The starting design is a nanobody of 114 residues, directed against an AAA+ ATPase domain-containing protein from unclassified Candidatus Rokubacteria. All structures and binding outcomes described here are computed rather than measured.

Target sequence: MTMLSLSDVSRDFITRGKTIQAMAGVSLDVSAGEFLTVVGPSGCGKSTLLNIVCGLLAPNIIRTLVYDPEVILMDEPFGPLDAQTRLLLQDQLLKLWDGARKTIVFITHDLGEAVALADRVVVMTARPGTVKRICPVPLERPRDLFHLHDDERFRQTYDTLWDDLEAEVRRAPA

Starting nanobody: QVQLVETGGGLVQPGGSLRLSCTASGFTVRRYFMTWYRQAPGKQRELVAVIEALRGETNYTDSVRGRFTISRDNTKNMVYLQMNSLKPEDTAVYYCNVQYFGSWGQGTQVTVSS

Predicted structure:
């Protein structure tokens, strides 16, 4: 069952007389009970995407938007925390999530966090943002976050997505 | 198998300098956030420095900012901590680590005393 569906969603902004295309044709489906993470370079439209989904921002162009309000949207919820505190909270989030199996869309710039938490990772391009890759994470649940680096599947998934993300970070202005 | 080995510790007088080294195997240090932690006797392990994977940005705990520098050598798969202007309160066992790796090496002892 699809809990969130976007089809060909675009958004432009006008700043000092110039049009800045934040998003260009984003399409994405999220299933019931899925933990989905979204990663991409700064300015790629991750937060713009969430604001459109929750209704805080109107898209310029849209063909379809379906959003069940039971979908939990998280925008870099652990961003300012140190690495050990983040790991503990990530572990607690997964334990809590496993009991309820809510549908989550989790935005982060931390690729390790994206792979560690998600069923699928969405990599976005540099601005104008669109979906570059959607990658299933081949790790069973429950996950032992304290020993993920020992798992070859974690490292292989991470390395593949790292190459995609590095290319986009190189394209993005600092 | 992922392994991290810390070296370069020693006894040094206040105001002195040391460079710590972390040799990594089983993964490529360039691709991951790498961290240095320290643990003084009777205290909790605390973050000292981090170097990010993509752009190589660094960050430091306030007590060492301006005195310590984290860096890496991707050809040798090593991470360094250059420690300048050392103070007695920097005395600790120093550890390097990578995110989602729950084991700690033996660390390397740094002792700052006159």
């Amino acid at each position: 069952m699809t809990m969130l569906s976007l089809s060909d969603v675009s958004r432009d902004f006008i700043t000092r007389g110039k049009t800045i295309q934040a998003m260009a044709g984003v399409s994405l489906d999220v299933s019931a009970g899925e933990f989905l993470t979204v990663v991409g370079p700064s300015g790629c439209g991750k937060s713009t995407l969430l604001n459109i989904v929750c209704g805080l921002l109107a898209p310029n162009i849209i063909r379809t938007l379906v959003y069940d309000p039971e979908v939990i949207l998280m925008d870099e919820p652990f961003g300012p925390l140190d690495a050990q505190t983040r790991l503990l909270l990530q572990d607690q989030l997964l334990k809590l999530w496993d009991g309820a199996r809510k549908t989550i869309v989790f935005i982060t710039h931390d690729l390790g966090e994206a792979v560690a938490l998600a069923d699928r990772v969405v990599v976005m391009t540099a601005r104008p943002g669109t979906v570059k890759r959607i990658c299933p994470v081949p790790l069973e649940r429950p996950r032992d976050l304290f020993h993920l680096h020992d798992d070859e599947r974690f490292r292989q998934t991470y390395d593949t997505l790292w190459d995609d993300l590095e290319a986009e970070v190189r394209r993005a202005p600092a | 198998q992922v392994q991290l080995v810390e070296t370069g510790g020693g006894l040094v007088q206040p105001g002195g300098s040391l460079r710590l080294s972390c040799t990594a195997s089983g993964f490529t240090v360039r691709r991951y956030f790498m961290t240095w932690y320290r643990q003084a006797p009777g205290k909790q392990r605390e973050l000292v420095a981090v170097i990010e994977a993509l752009r190589g940005e660094t960050n430091y705990t306030d007590s060492v900012r301006g005195r310590f520098t984290i860096s890496r050598d991707n050809t040798k798969n090593m991470v360094y901590l250059q420690m300048n202007s050392l103070k007695p309160e920097d005395t600790a066992v120093y550890y390097c680590n990578v995110q989602y790796f729950g084991s700690w090496g033996q660390g390397t002892q740094v002792t700052v005393s006159s």

Numbering runs sequentially along each chain, not by an antibody scheme. The nanobody lies across a largely helical surface. In CDR3, Tyr100 nestles among the target's Leu87, Ala116, Leu145 and Leu148. In CDR1, Arg30 and Arg31 form salt bridges with the acidic helix carrying the target's Asp159, Asp163 and Glu166, while CDR2 rests farther along that helix.

Round 1 combines A53S in CDR2 with Q99Y in CDR3. Predicted recognition of the target is far poorer than in the starting design. Ala53 originally grazes the target's Tyr158 and Trp162, and Gln99 its Asp110 and His149. The variant cannot be placed reliably. Both side chains grow, so crowding is possible, but such light contacts explain little.

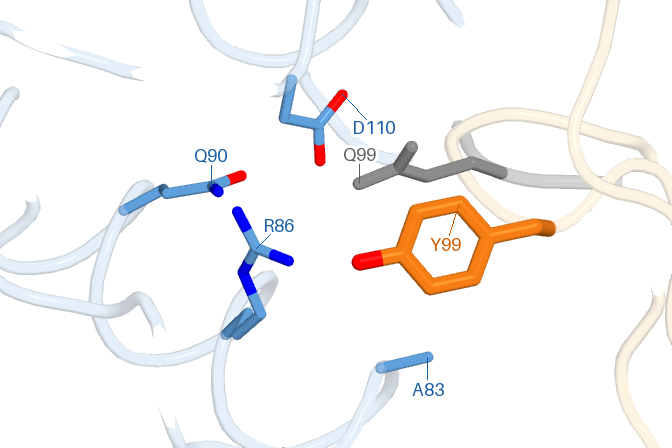
Q99Y near the target's Gln90 and Asp110, with the old side chain gray, the new one orange and target residues blue. Each close-up shows one of several predicted models, with close polar atoms joined by dashes; a bond that most other predictions lack is treated as absent in the text.

Round 2 pairs F101A with G102P in CDR3. The variant's modelled affinity is lower, and its position is uncertain. Alanine removes a ring lying against the target's His149 and Asp150. Proline, lacking an amide hydrogen, may disrupt the backbone hydrogen bonding between Gly102 and the target's Phe146.

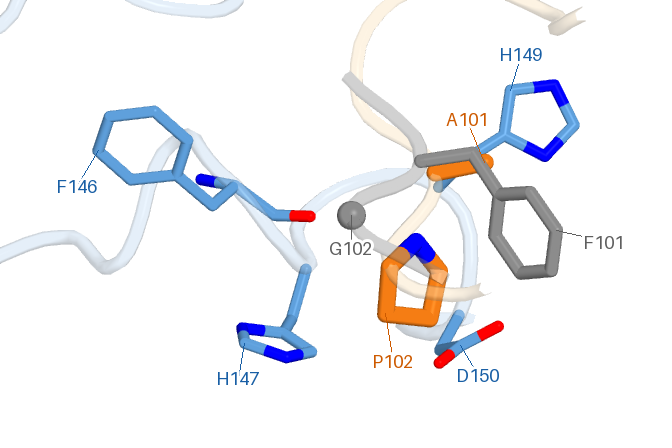
F101A and G102P beside the target's Phe146, His149 and Asp150.

Round 3 introduces F33N in CDR1 and L54M in CDR2. The pair is predicted to favor binding, and the variant becomes the working design. Phe33 has no stable partner, whereas asparagine brushes the target's Asp110. Methionine keeps leucine's contacts with the target's Trp162, Leu165 and Glu166 and also reaches Val169. A longer, flexible side chain plausibly suits this nonpolar patch, although the two contributions cannot be separated.

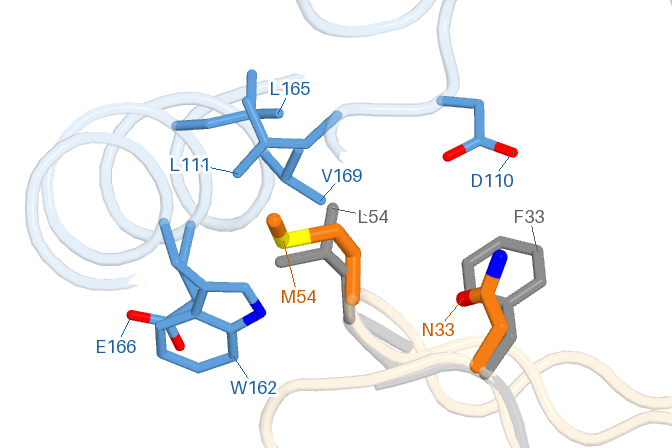
F33N and L54M with the target's Asp110, Trp162, Leu165 and Val169.

Round 4 tests R31L and Y32F in CDR1. Relative to the working design, these greatly weaken the computed association. Leucine cannot reproduce Arg31's salt bridges to the target's Asp159 and Asp163, and phenylalanine lacks the hydroxyl with which Tyr32 can hydrogen bond to Asp159. No dependable pose emerges, perhaps because the acidic helix has lost polar partners.

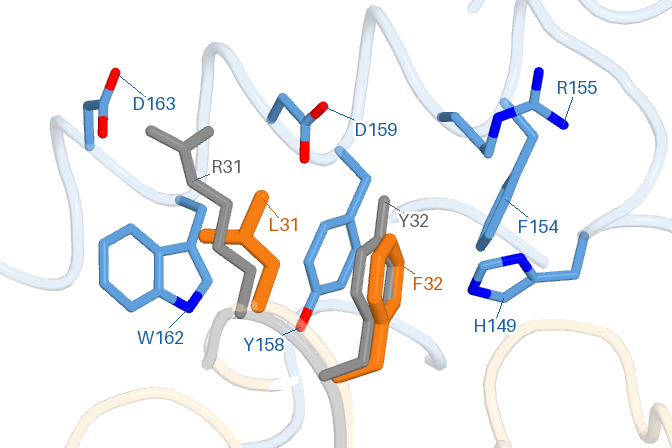
R31L and Y32F, overlaid on the earlier design's pose, near the target's Tyr158, Asp159 and Asp163.

Round 5 makes R31Y and Y100R. This set is predicted to underperform the working design by a wide margin, and its placement is unresolved. Position 31 loses its charge. Position 100 gains one, probably a poor fit where tyrosine fills a mostly nonpolar pocket and hydrogen bonds to the target's Gln90.

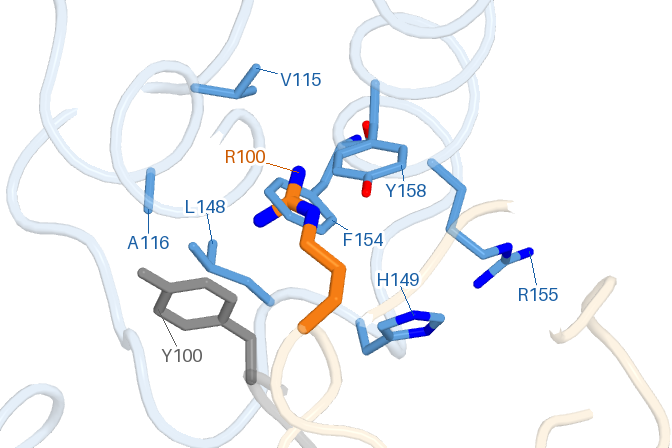
Y100R, overlaid on the earlier design's pose, near the target's Ala116, Leu148 and Phe154.

Round 6 brings Y32L and N33V into CDR1. Modelled recognition is much poorer than in the working design, with no settled orientation. Tyr32 lies against the target's His149 and Tyr158 and bonds to Asp159, whereas Asn33 only skims Asp110. Losing the tyrosine's ring and hydroxyl therefore seems the likelier cause.

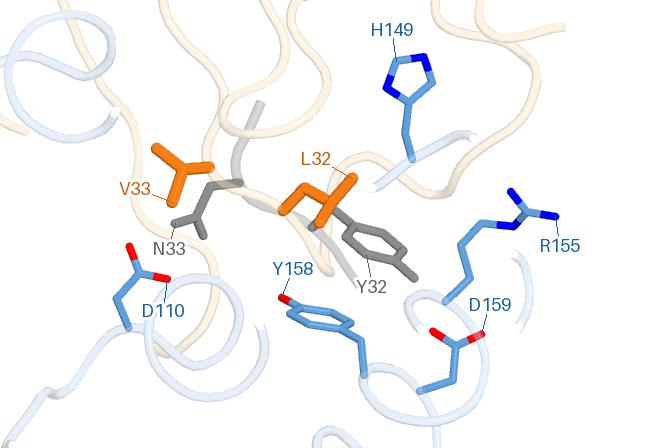
Y32L and N33V with the target's Asp110, His149, Tyr158 and Asp159.

Round 7 combines R31H with M54L. Computed affinity falls far below that of the working design, and the pose is unclear. Leucine merely restores the starting residue, so suspicion falls on histidine, which is shorter than arginine, usually uncharged and ill suited to bridging the target's aspartates.

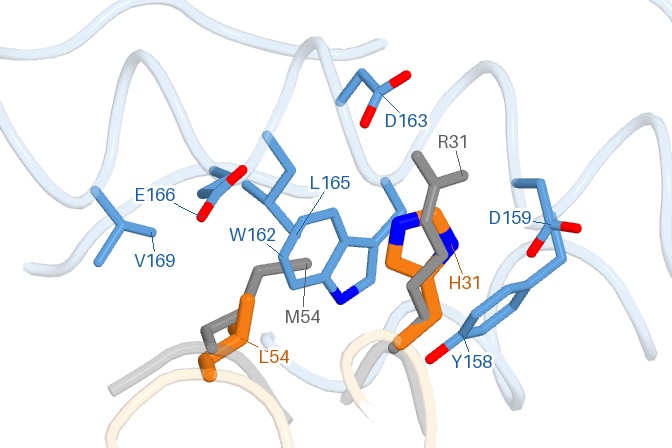
R31H and M54L along the target's Asp159, Trp162, Asp163 and Val169.

Round 8 places V98N and Y100S in CDR3. They appear strongly unfavorable to predicted binding, leaving no trustworthy pose. Asparagine puts a polar group where Val98 meets the target's His149. Serine retains a hydroxyl but is presumably too small to fill Tyr100's pocket.

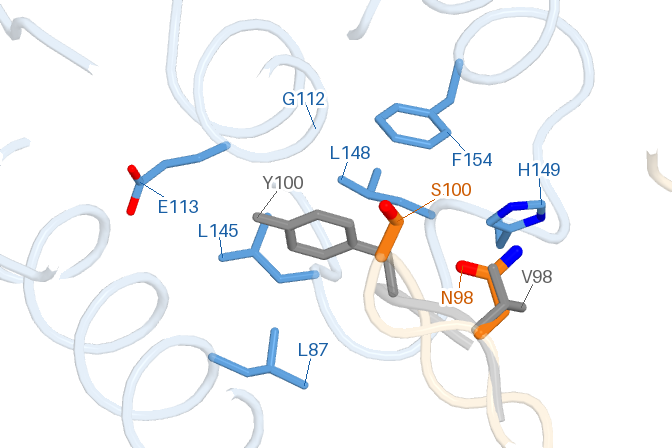
V98N and Y100S, overlaid on the earlier design's pose, near the target's Leu87, Leu148 and His149.

Round 9 tries V98P with F101W. Relative to the working design, the modelled association is greatly weakened. Proline gives up valine's contact with the target's His149, while tryptophan keeps His149 and exchanges Asp150 for Arg155. The binder's Ser103 gains a hydrogen bond to Asp150, but its Phe27 and Tyr32 leave His149 and its Tyr37 leaves the target's Gln84. These scattered losses suggest that the whole nanobody shifts.

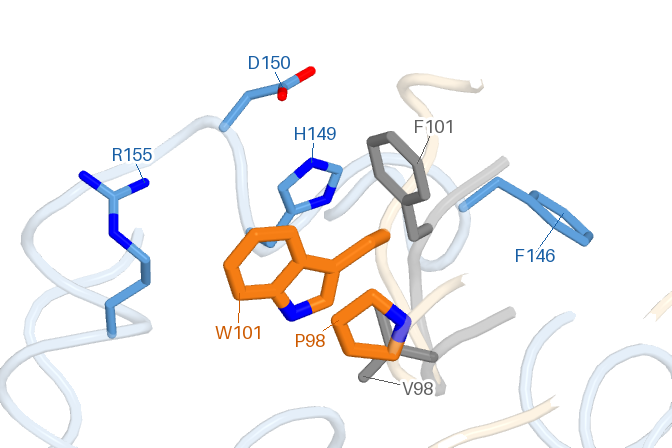
V98P and F101W beside the target's His149, Asp150 and Arg155.

Round 10 makes R31H and Y100H. The set is expected to bind far less well than the working design and finds no clear position. Arg31's salt bridges are again in jeopardy, and histidine's smaller, more polar ring probably matches the leucine-lined pocket less well than tyrosine does.

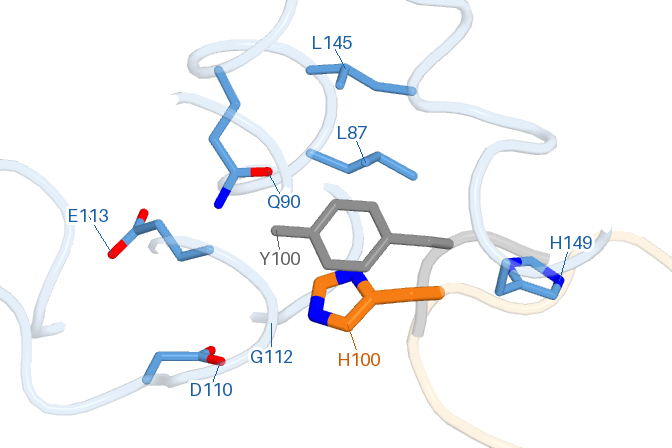
Y100H among the target's Leu87, Gln90 and Leu145.

Round 11 makes the single replacement A53G in CDR2. Predicted recognition improves, and glycine joins the working design. Alanine lightly touches the target's Tyr158 and Trp162, and glycine only Trp162, so the contacts do not explain the gain. Removing the methyl group may relieve crowding or let the loop bend more comfortably.

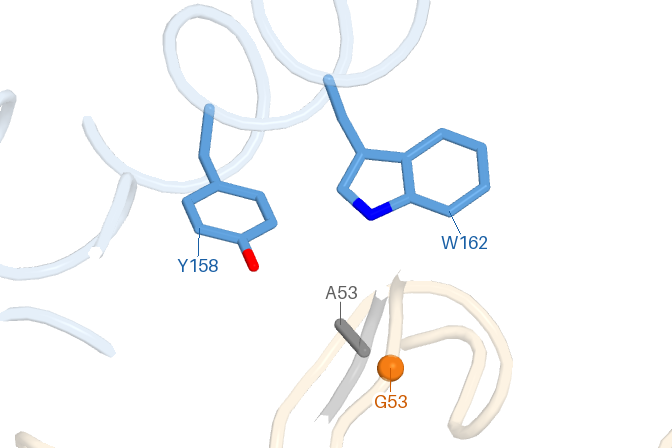
A53G beside the target's Tyr158 and Trp162.

Round 12 pairs R31Y with G102D. The variant's modelled affinity is much lower than the working design's, and no pose is convincing. Tyrosine cannot ion-pair with the target's aspartates, and a charged side chain at position 102 may disturb glycine's close backbone approach to the target's Phe146.

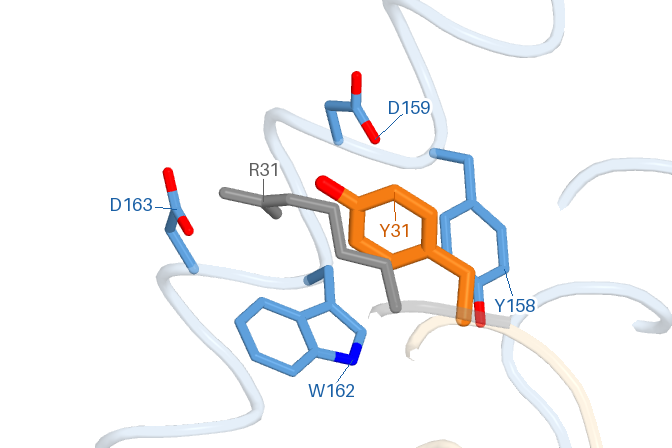
R31Y facing the target's Asp159, Trp162 and Asp163.

Round 13 combines M54L with F101P. Together they seem highly unfavorable to computed binding, and the complex is poorly defined. Leucine may forfeit methionine's reach to the target's Val169. Proline removes the ring that meets the target's His149 and Asp150 and, perhaps more importantly, constrains the backbone between Tyr100 and Gly102, which both hydrogen bond to the target's main chain.

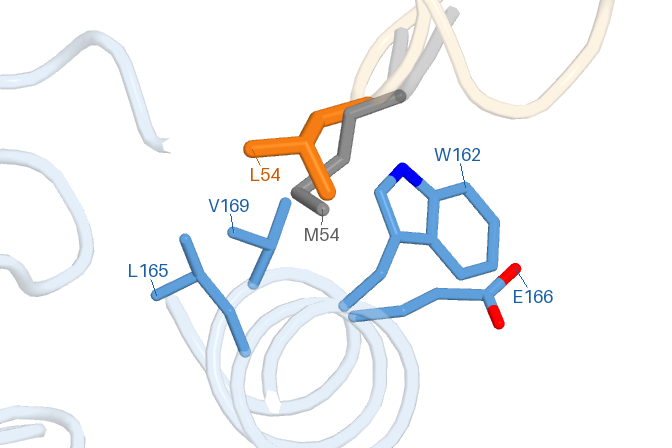
M54L near the target's Trp162, Leu165 and Val169.

Round 14 introduces R55F in CDR2 and F101G in CDR3. Relative to the working design, they greatly strengthen the predicted association, and both are carried forward. Phenylalanine settles against the target's nonpolar Val169, which arginine by now only grazes. Glycine just brushes the target's Phe146 and His149, so the old ring is dispensable here, and flexibility may help CDR3 seat itself.

Elsewhere, the binder's Leu47 gains contact with the target's Asp82, and Ser103 bonds to Asp150, as it also does in round 9. The binder's Arg31 and Tyr100 lose hydrogen bonds to the backbone of the target's Asp159 and Glu113, respectively. Neither replacement can be credited alone.

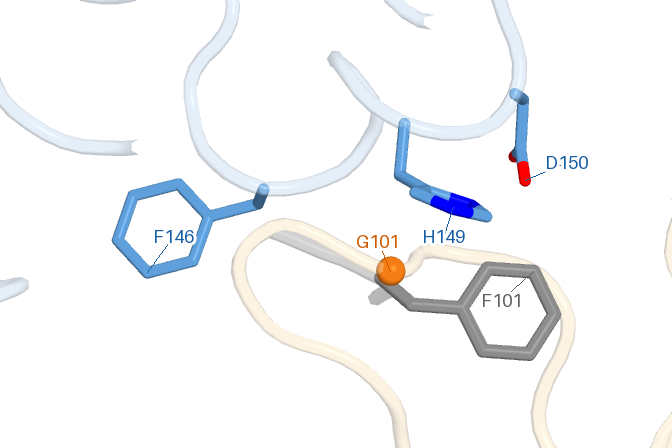
F101G beside the target's Phe146, His149 and Asp150.

Round 15 makes V50D in CDR2. In predicted binding the variant roughly matches the working design, which keeps its valine. Either side chain merely skims the target's Ala83, suggesting a peripheral position that tolerates charge.

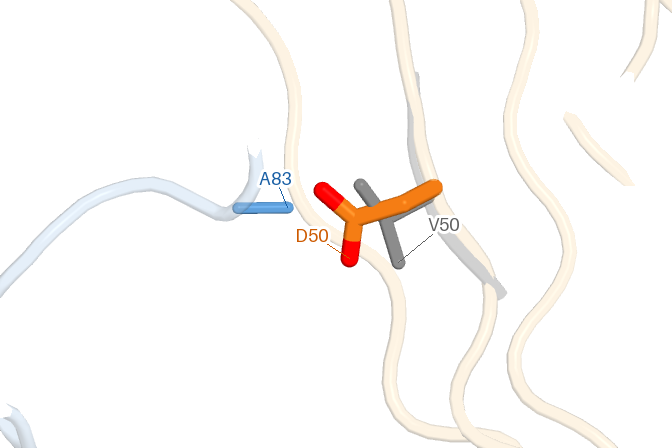
V50D near the target's Ala83.

The best design is therefore that of round 14, carrying F33N, A53G, L54M, R55F and F101G. It is predicted to bind far better than the starting design, with a well-defined interface.

Final nanobody: QVQLVETGGGLVQPGGSLRLSCTASGFTVRRYNMTWYRQAPGKQRELVAVIEGMFGETNYTDSVRGRFTISRDNTKNMVYLQMNSLKPEDTAVYYCNVQYGGSWGQGTQVTVSS

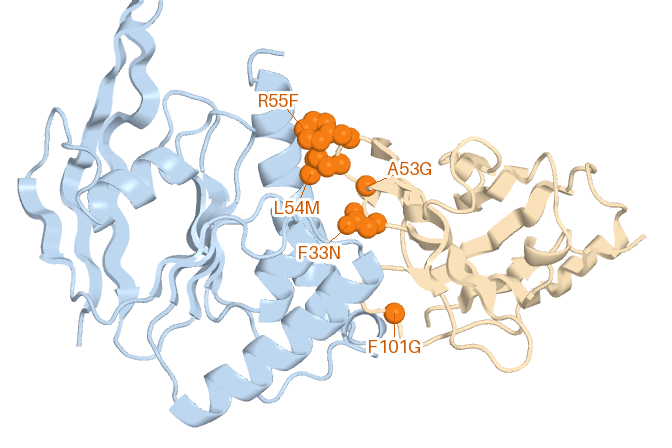
The final complex, with the target pale blue, the binder pale orange and side chains that differ from the start as orange spheres.

The predictions favor a binder that keeps Tyr100 in the target's leucine-lined pocket, Arg31 and Tyr32 against its acidic helix, and Val98 and Gly102 beside its His149 and Phe146. Every variant altering these binder positions fares worse, although each carries two replacements. The predictions also favor nonpolar side chains at binder positions 54 and 55, covering the target's Trp162, Leu165 and Val169, and glycine at 53. Asn33 and Gly101 belong to the favored combination, though neither is tested alone. The changes to avoid appear to be removing the charge at 31, putting a small or charged residue at 100, and introducing proline into CDR3 at 98, 101 or 102.